Researcher: The surface in question is a largely helical face of the exodeoxyribonuclease 7 small subunit from Cyanophyceae, where aliphatic and aromatic side chains lie alongside glutamates. The design meant to cover it is a 90-residue minibinder.

Target sequence: MSPLPGHLMSNSEPYTDVTTLPADWRYEQTVAEIETIINQIEAGDLDLADVFEQFTQAVTYLQQCEAFLGDRQGQLDLLLEQLGDPSDLG

Starting binder: WSAVYNELVSLVKDVKNYFGKDVDKVLSLLLQMIDILDANKGGNKEIARGVEKLKKKHKKVAASQDIDELTDLMKQVIAVINKFWQARIQ

The predicted pose of the binder on its target:
Amino acid sequence: MSPLPGHLMSNSEPYTDVTTLPADWRYEQTVAEIETIINQIEAGDLDLADVFEQFTQAVTYLQQCEAFLGDRQGQLDLLLEQLGDPSDLG
Amino acid sequence: WSAVYNELVSLVKDVKNYFGKDVDKVLSLLLQMIDILDANKGGNKEIARGVEKLKKKHKKVAASQDIDELTDLMKQVIAVINKFWQARIQ
């Protein structure tokens, strides 16, 4: 594995705002990572220290997903407000 | 919902801090997590099954106060917390 993550040495706070997500961040990929973490913890094969670390990672991923969904909901609400013209025959 | 999630995360951090130091405190924290999950399962059958198993295991561990059993209980509670949150983002 030649490229290293963290080439941008900016260590931000945990991702709680969609504007801080990496440009290549993807919702479906992050959900898949969360599912992997859940399966690993549920299987019971991790020792306790690993469980806490995996839980922390899952929390970070879930916060990212919530920020993304909240941002998309806000954009949709704004668009619907702009399209609230009663002449819509849809 | 944010409040429920934040409370669960805070309780996990407390469990990590008290593990190995105060078995009764850890058991109390785990019960608080189980009760929060139970109160917020909202008809989710998988979470309800998980909570029921956790309550039985908590009672057993509270009686034995065995460290290995406590560790396993902690892992199982954390697994159900992640499942609880996964259901929200699905």

How should I read the comparisons?

Modeller: Every structure and binding effect here is inferred by computation, and none is measured. Each step makes a substitution in the parent, meaning the best binder so far, and is judged against it. The starting design has no reliable placement on the target, so its residues have no contacts to report.

Researcher: What does I81Y, in the binder's fourth helix, do?

Modeller: It is disfavored by the calculation, and the binder still lacks a dependable position. Tyrosine is larger and more polar than isoleucine and may fit the binder's fold less well, though that is conjecture.

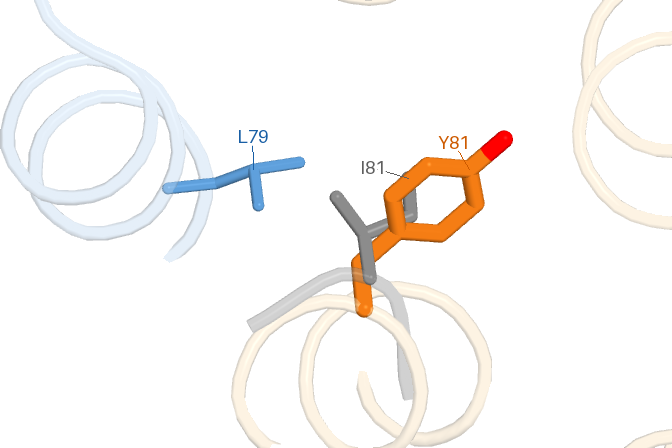
Binder substitution I81Y near target L79, with the old binder overlaid on the new pose, the old side chain gray, the new one orange and target residues blue. Only one of the repeated predictions is pictured each time, with dashes for its possible hydrogen bonds; the description keeps to bonds found in a majority of the models.

Researcher: And R88M, further along that helix?

Modeller: The predicted effect is negative. A positive charge gives way to a flexible, nonpolar side chain, but with the placement unresolved, no contact explains the loss.

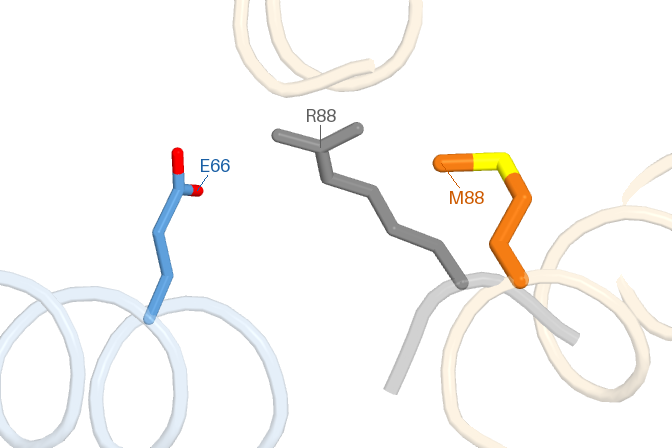
Binder substitution R88M, shown with target E66.

Researcher: K75Y puts an aromatic ring in place of a lysine on the same helix. How does it fare?

Modeller: It comes out behind in the prediction. The complex remains uncertain, so I cannot separate the loss of charge from the added bulk.

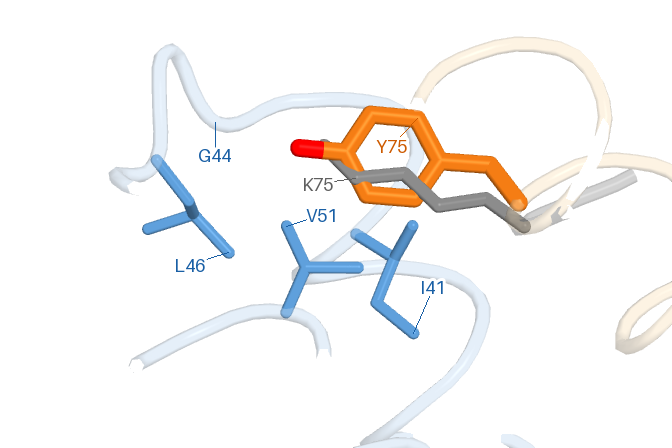
K75Y with target I41, G44, L46 and V51, the old binder overlaid on the new pose.

Researcher: What about V9Y, in the binder's first helix?

Modeller: The calculation disfavors it and gives no trustworthy arrangement of the two chains. Tyrosine may need more room than this valine site offers.

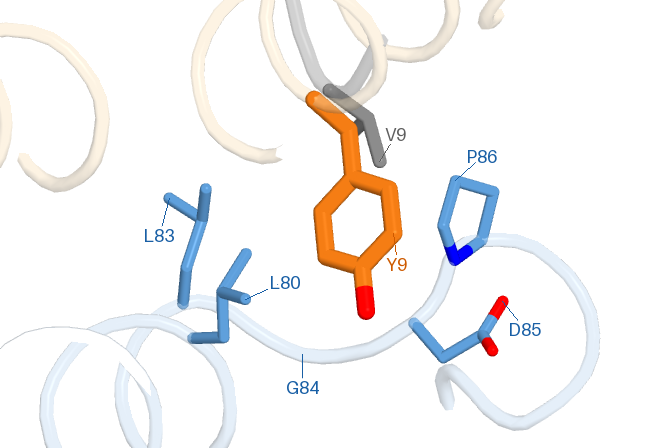
V9Y with target L80, L83 and P86, the old binder superimposed on the new pose.

Researcher: V15F, also in the first helix, adds a ring without a hydroxyl. What happens?

Modeller: This variant falls behind the parent in the prediction. The position stays hydrophobic, so size or shape may be responsible, but there is no reliable interface to check that against.

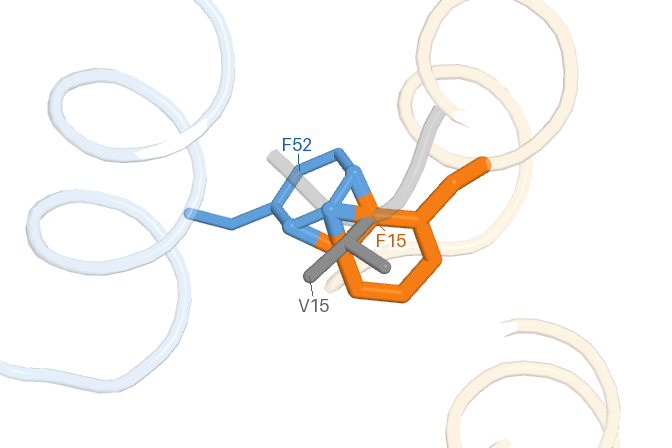
V15F with target F52, the old binder laid over the new pose.

Researcher: How does Q90M do, in the loop at the binder's C terminus?

Modeller: The predicted effect is roughly neutral, and the placement stays uncertain. A chain end may simply tolerate either side chain. The parent keeps Q90.

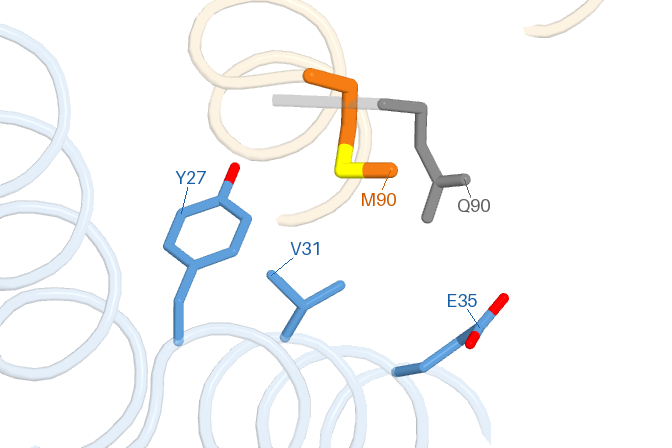
Binder substitution Q90M, shown with target Y27, V31 and E35.

Researcher: Q86N shortens an amide side chain in the fourth helix. Does that matter?

Modeller: It has a negative predicted effect, again without a credible docking. Asparagine generally suits helices less well than glutamine, which could account for it.

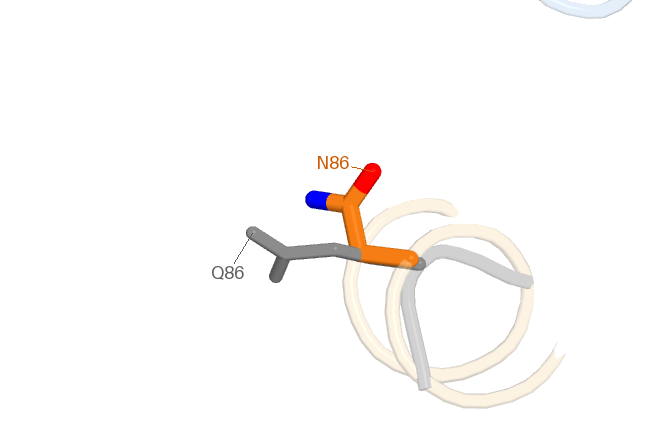
Q86N with the old binder overlaid on the new pose and no target residue near enough to draw.

Researcher: What follows from K16V, in the first helix?

Modeller: It is disfavored by the calculation. No contacts can be assigned, although trading a long, charged side chain for a beta-branched one might cost some helix stability.

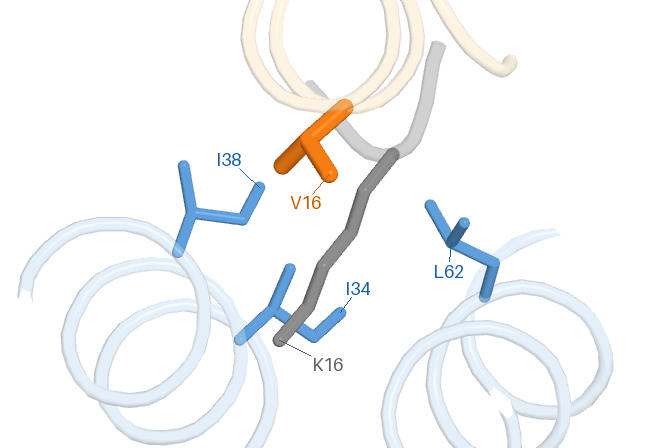
K16V with target I34, I38 and L62, the old binder superimposed on the new pose.

Researcher: And replacing a fourth-helix lysine with leucine, K83L?

Modeller: That comes out behind in the prediction, with the binder's position still unsettled. Leucine is comfortable in helices, so losing the charge is a likelier cause than disturbing the backbone.

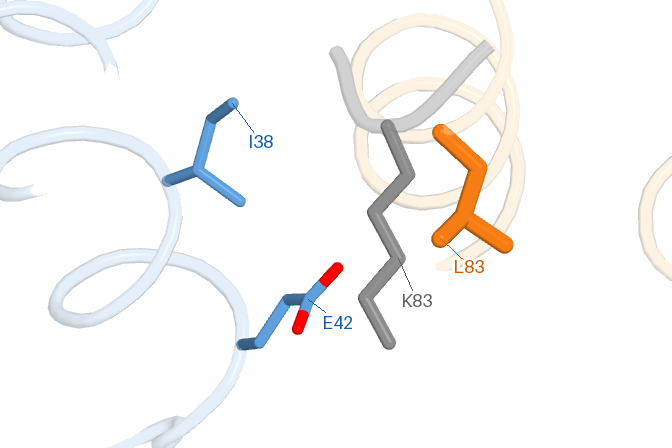
Binder substitution K83L, shown with target I38 and E42.

Researcher: W85K introduces a lysine into that helix. What is the result?

Modeller: The predicted effect is negative. Removing tryptophan gives up a broad surface that could pack against a partner, but the modelled complex is too uncertain to confirm that explanation.

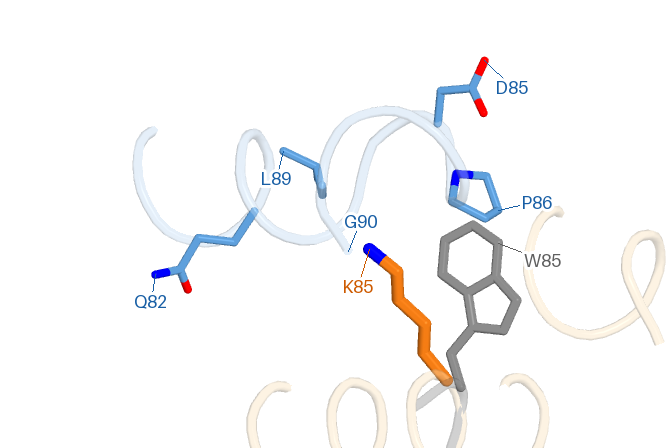
W85K with target Q82, D85, P86 and L89, the old binder laid over the new pose.

Researcher: What about Y5R, near the start of the first helix?

Modeller: It comes out about level in the prediction. This variant does have describable contacts: R5 lies against target L62 and forms a salt bridge with target E66. Arginine's long stem and charged tip suit that pairing, yet it brings no clear advantage and is not carried forward.

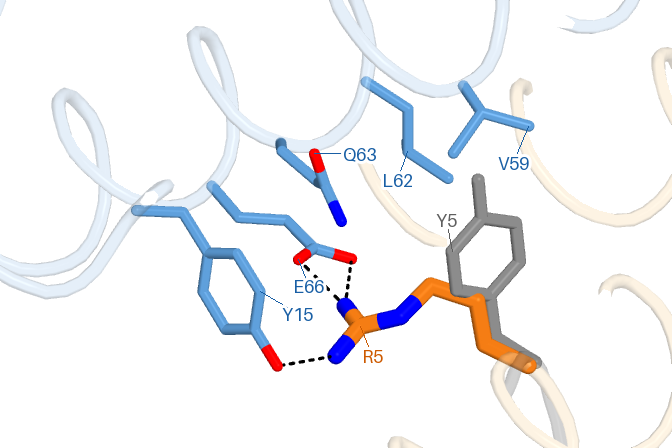
Binder substitution Y5R, shown with target Y15, V59, L62, Q63 and E66.

Researcher: Back in the fourth helix, how does I78Y compare?

Modeller: The calculation disfavors it, and no dependable pose emerges. The site may prefer a compact aliphatic group to a ring with a polar tip.

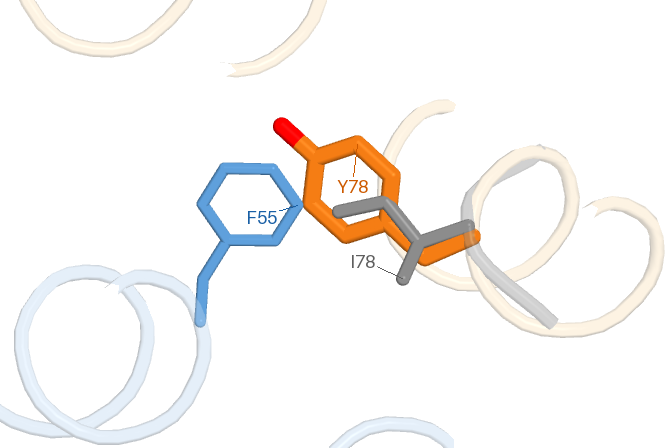
I78Y with target F55, the old binder overlaid on the new pose.

Researcher: And W1K, in the loop at the binder's N terminus?

Modeller: The prediction is essentially unchanged. K1 only grazes target E66, probably too lightly for their opposite charges to count for much. The starting design remains the parent.

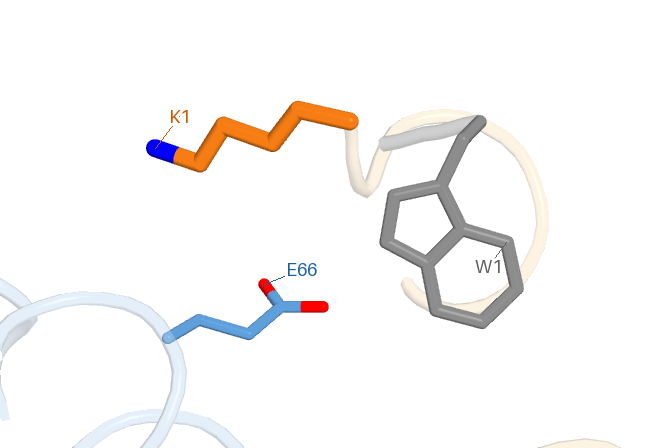
Binder substitution W1K, shown with target E66.

Researcher: N82L exchanges a fourth-helix amide, with no assignable contacts, for a hydrocarbon of similar size. What does that do?

Modeller: It comes out far ahead in the prediction and becomes the parent. The binder now has a defined position, with L82 nestled against target I38, F55 and A58. That patch is nonpolar, and an asparagine buried there would give up water without finding side chains to hydrogen-bond with. Leucine probably removes that penalty while also supporting the helix.

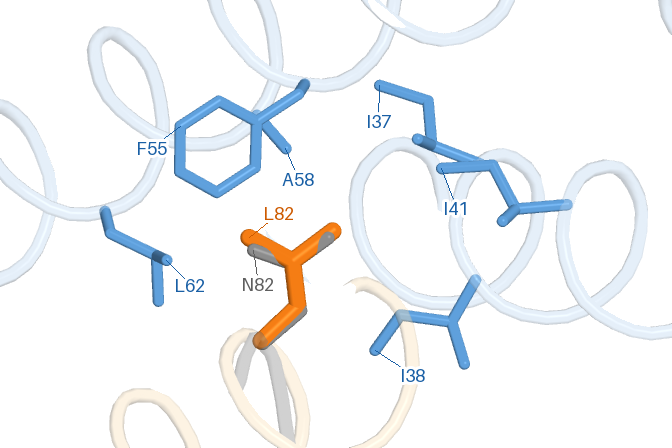
N82L with target I37, I38, I41, F55, A58 and L62, the old binder superimposed on the new pose.

Researcher: In this parent, M74 on the fourth helix rests against target L48 and F52. What happens with M74T?

Modeller: The predicted effect is positive, so T74 joins L82 in the parent. Threonine touches only target L48, and its neighbors adjust. Binder I78 gains target V51 and leaves target I41, while binder K75 loses a hydrogen bond to the backbone of target G44. The smaller side chain may let the helix settle more comfortably, even at the expense of some contacts.

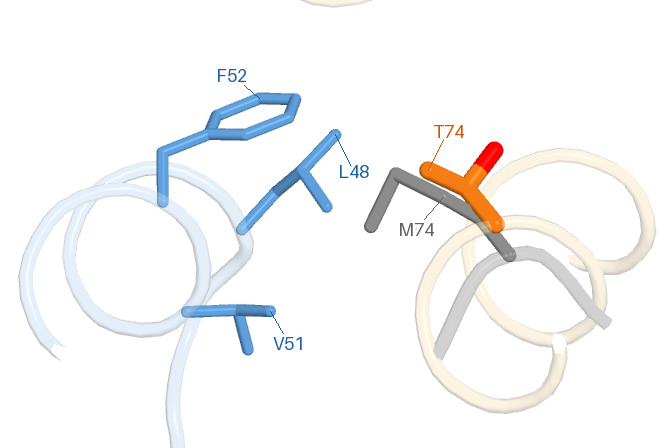
Binder substitution M74T, shown with target L48, V51 and F52.

Researcher: T74W changes that position again, replacing the threonine that meets target L48. How does this step go?

Modeller: It is strongly disfavored by the calculation, and T74 stays. W74 contacts target F52 instead, while binder I78 loses F52 and returns to target I41. Both methionine and tryptophan therefore put I78 against I41, and both trail threonine. I infer that bulk at position 74 shifts the helix into a poorer fit.

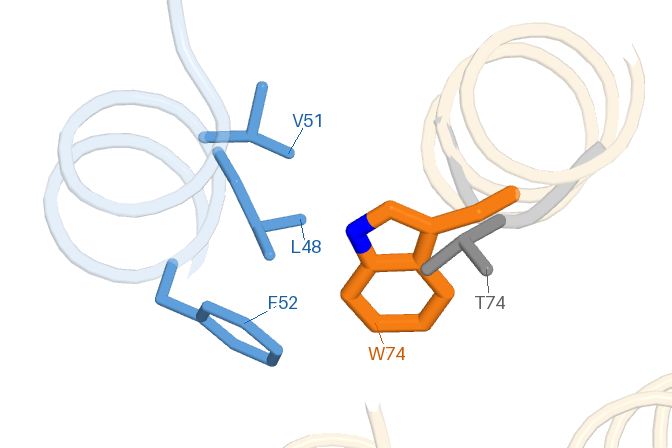
Binder substitution T74W, shown with target L48, V51 and F52.

Researcher: Binder F19, in a loop, also leans on target L48. What does F19Y change?

Modeller: The calculation has no real preference, so the parent keeps F19. Y19 makes the same contact, suggesting that the ring does the packing and the hydroxyl adds little.

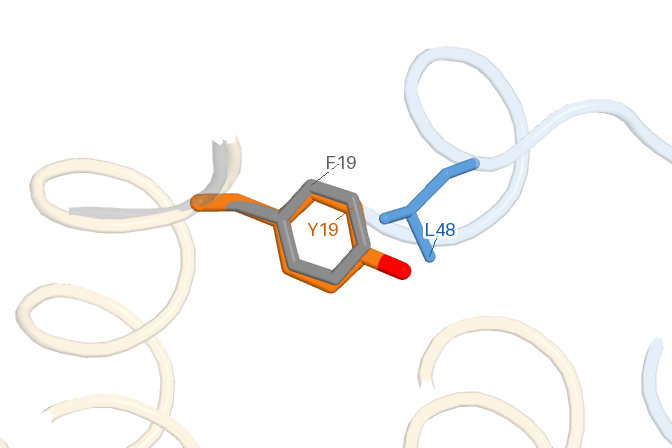
Binder substitution F19Y, shown with target L48.

Researcher: I89, at the end of the fourth helix, sits against target L62, C65 and E66. What about I89H?

Modeller: It comes out behind in the prediction and is dropped. H89 still touches E66 and gains a backbone hydrogen bond with target Y27, but no longer meets L62 or C65. The new polar interaction apparently does not repay the lost hydrophobic packing.

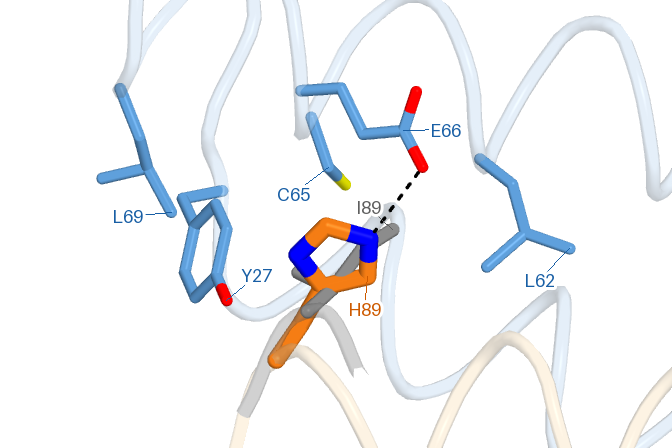
Binder substitution I89H, shown with target Y27, L62, C65, E66 and L69.

Researcher: On the same helix, K83 lies along target I38 and forms a salt bridge with target E42. How does K83F fare?

Modeller: Its predicted effect is negative, so lysine stays. F83 merely brushes I38 and the salt bridge is gone, although binder A79 picks up target I41. The earlier K83L also removed the charge and fell behind, which fits a need for lysine's combination of a nonpolar stem and a positive tip.

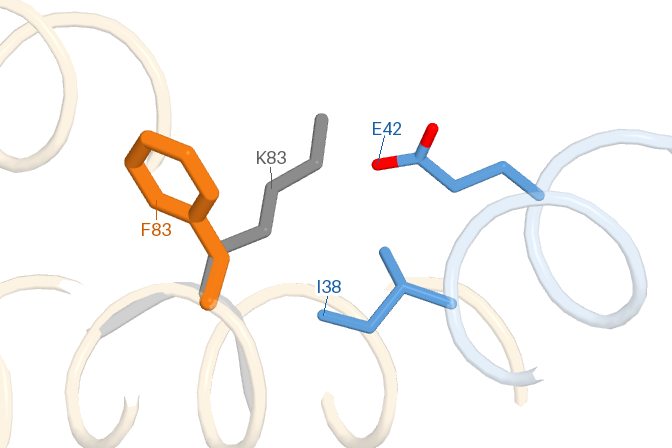
Binder substitution K83F, shown with target I38 and E42.

Researcher: Which variant ranks highest overall?

Modeller: The one carrying N82L and M74T, which comes out far ahead of the start in the prediction and has a confidently modelled interface.

Its sequence: WSAVYNELVSLVKDVKNYFGKDVDKVLSLLLQMIDILDANKGGNKEIARGVEKLKKKHKKVAASQDIDELTDLTKQVIAVILKFWQARIQ

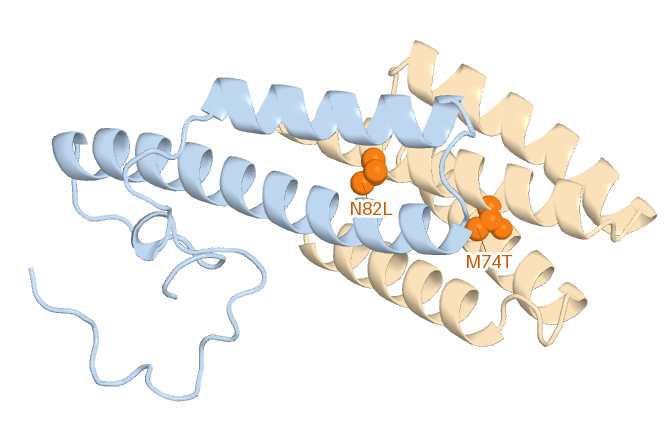
The whole final complex, with the target pale blue, the binder pale orange and the changed side chains, T74 and L82, as orange spheres.

Researcher: What does this target want from a binder, then?

Modeller: The predictions favor a hydrophobic face built from the binder's first and fourth helices. The clearest preference is for leucine over asparagine at position 82, against target I38, F55 and A58. Nearby, binder I78 covers target V51, F52 and F55. From the first helix, V9 meets target F55 and V59, V12 meets F52 and F55, and V15 and K16 both reach F52.

Around target L48, they favor a small residue, threonine, at binder position 74 and accept either phenylalanine or tyrosine at 19. Binder K75 lies against target L48 and V51 and hydrogen-bonds to the backbone of target L46. At the other end, binder W85 spreads over target V59, L62, Q63 and E66, with a hydrogen bond to E66, and binder I89 supplies nonpolar packing against target L62 and C65. Position 83 appears best served by a positive side chain that can reach target E42.

The predictions argue against bulk at 74, histidine at 89 and nonpolar replacements at 83. Aromatic rings at 9, 15, 75, 78 and 81, and lysine at 85, are also disfavored, though only in a binder with no reliable placement, so the reasons there are less certain.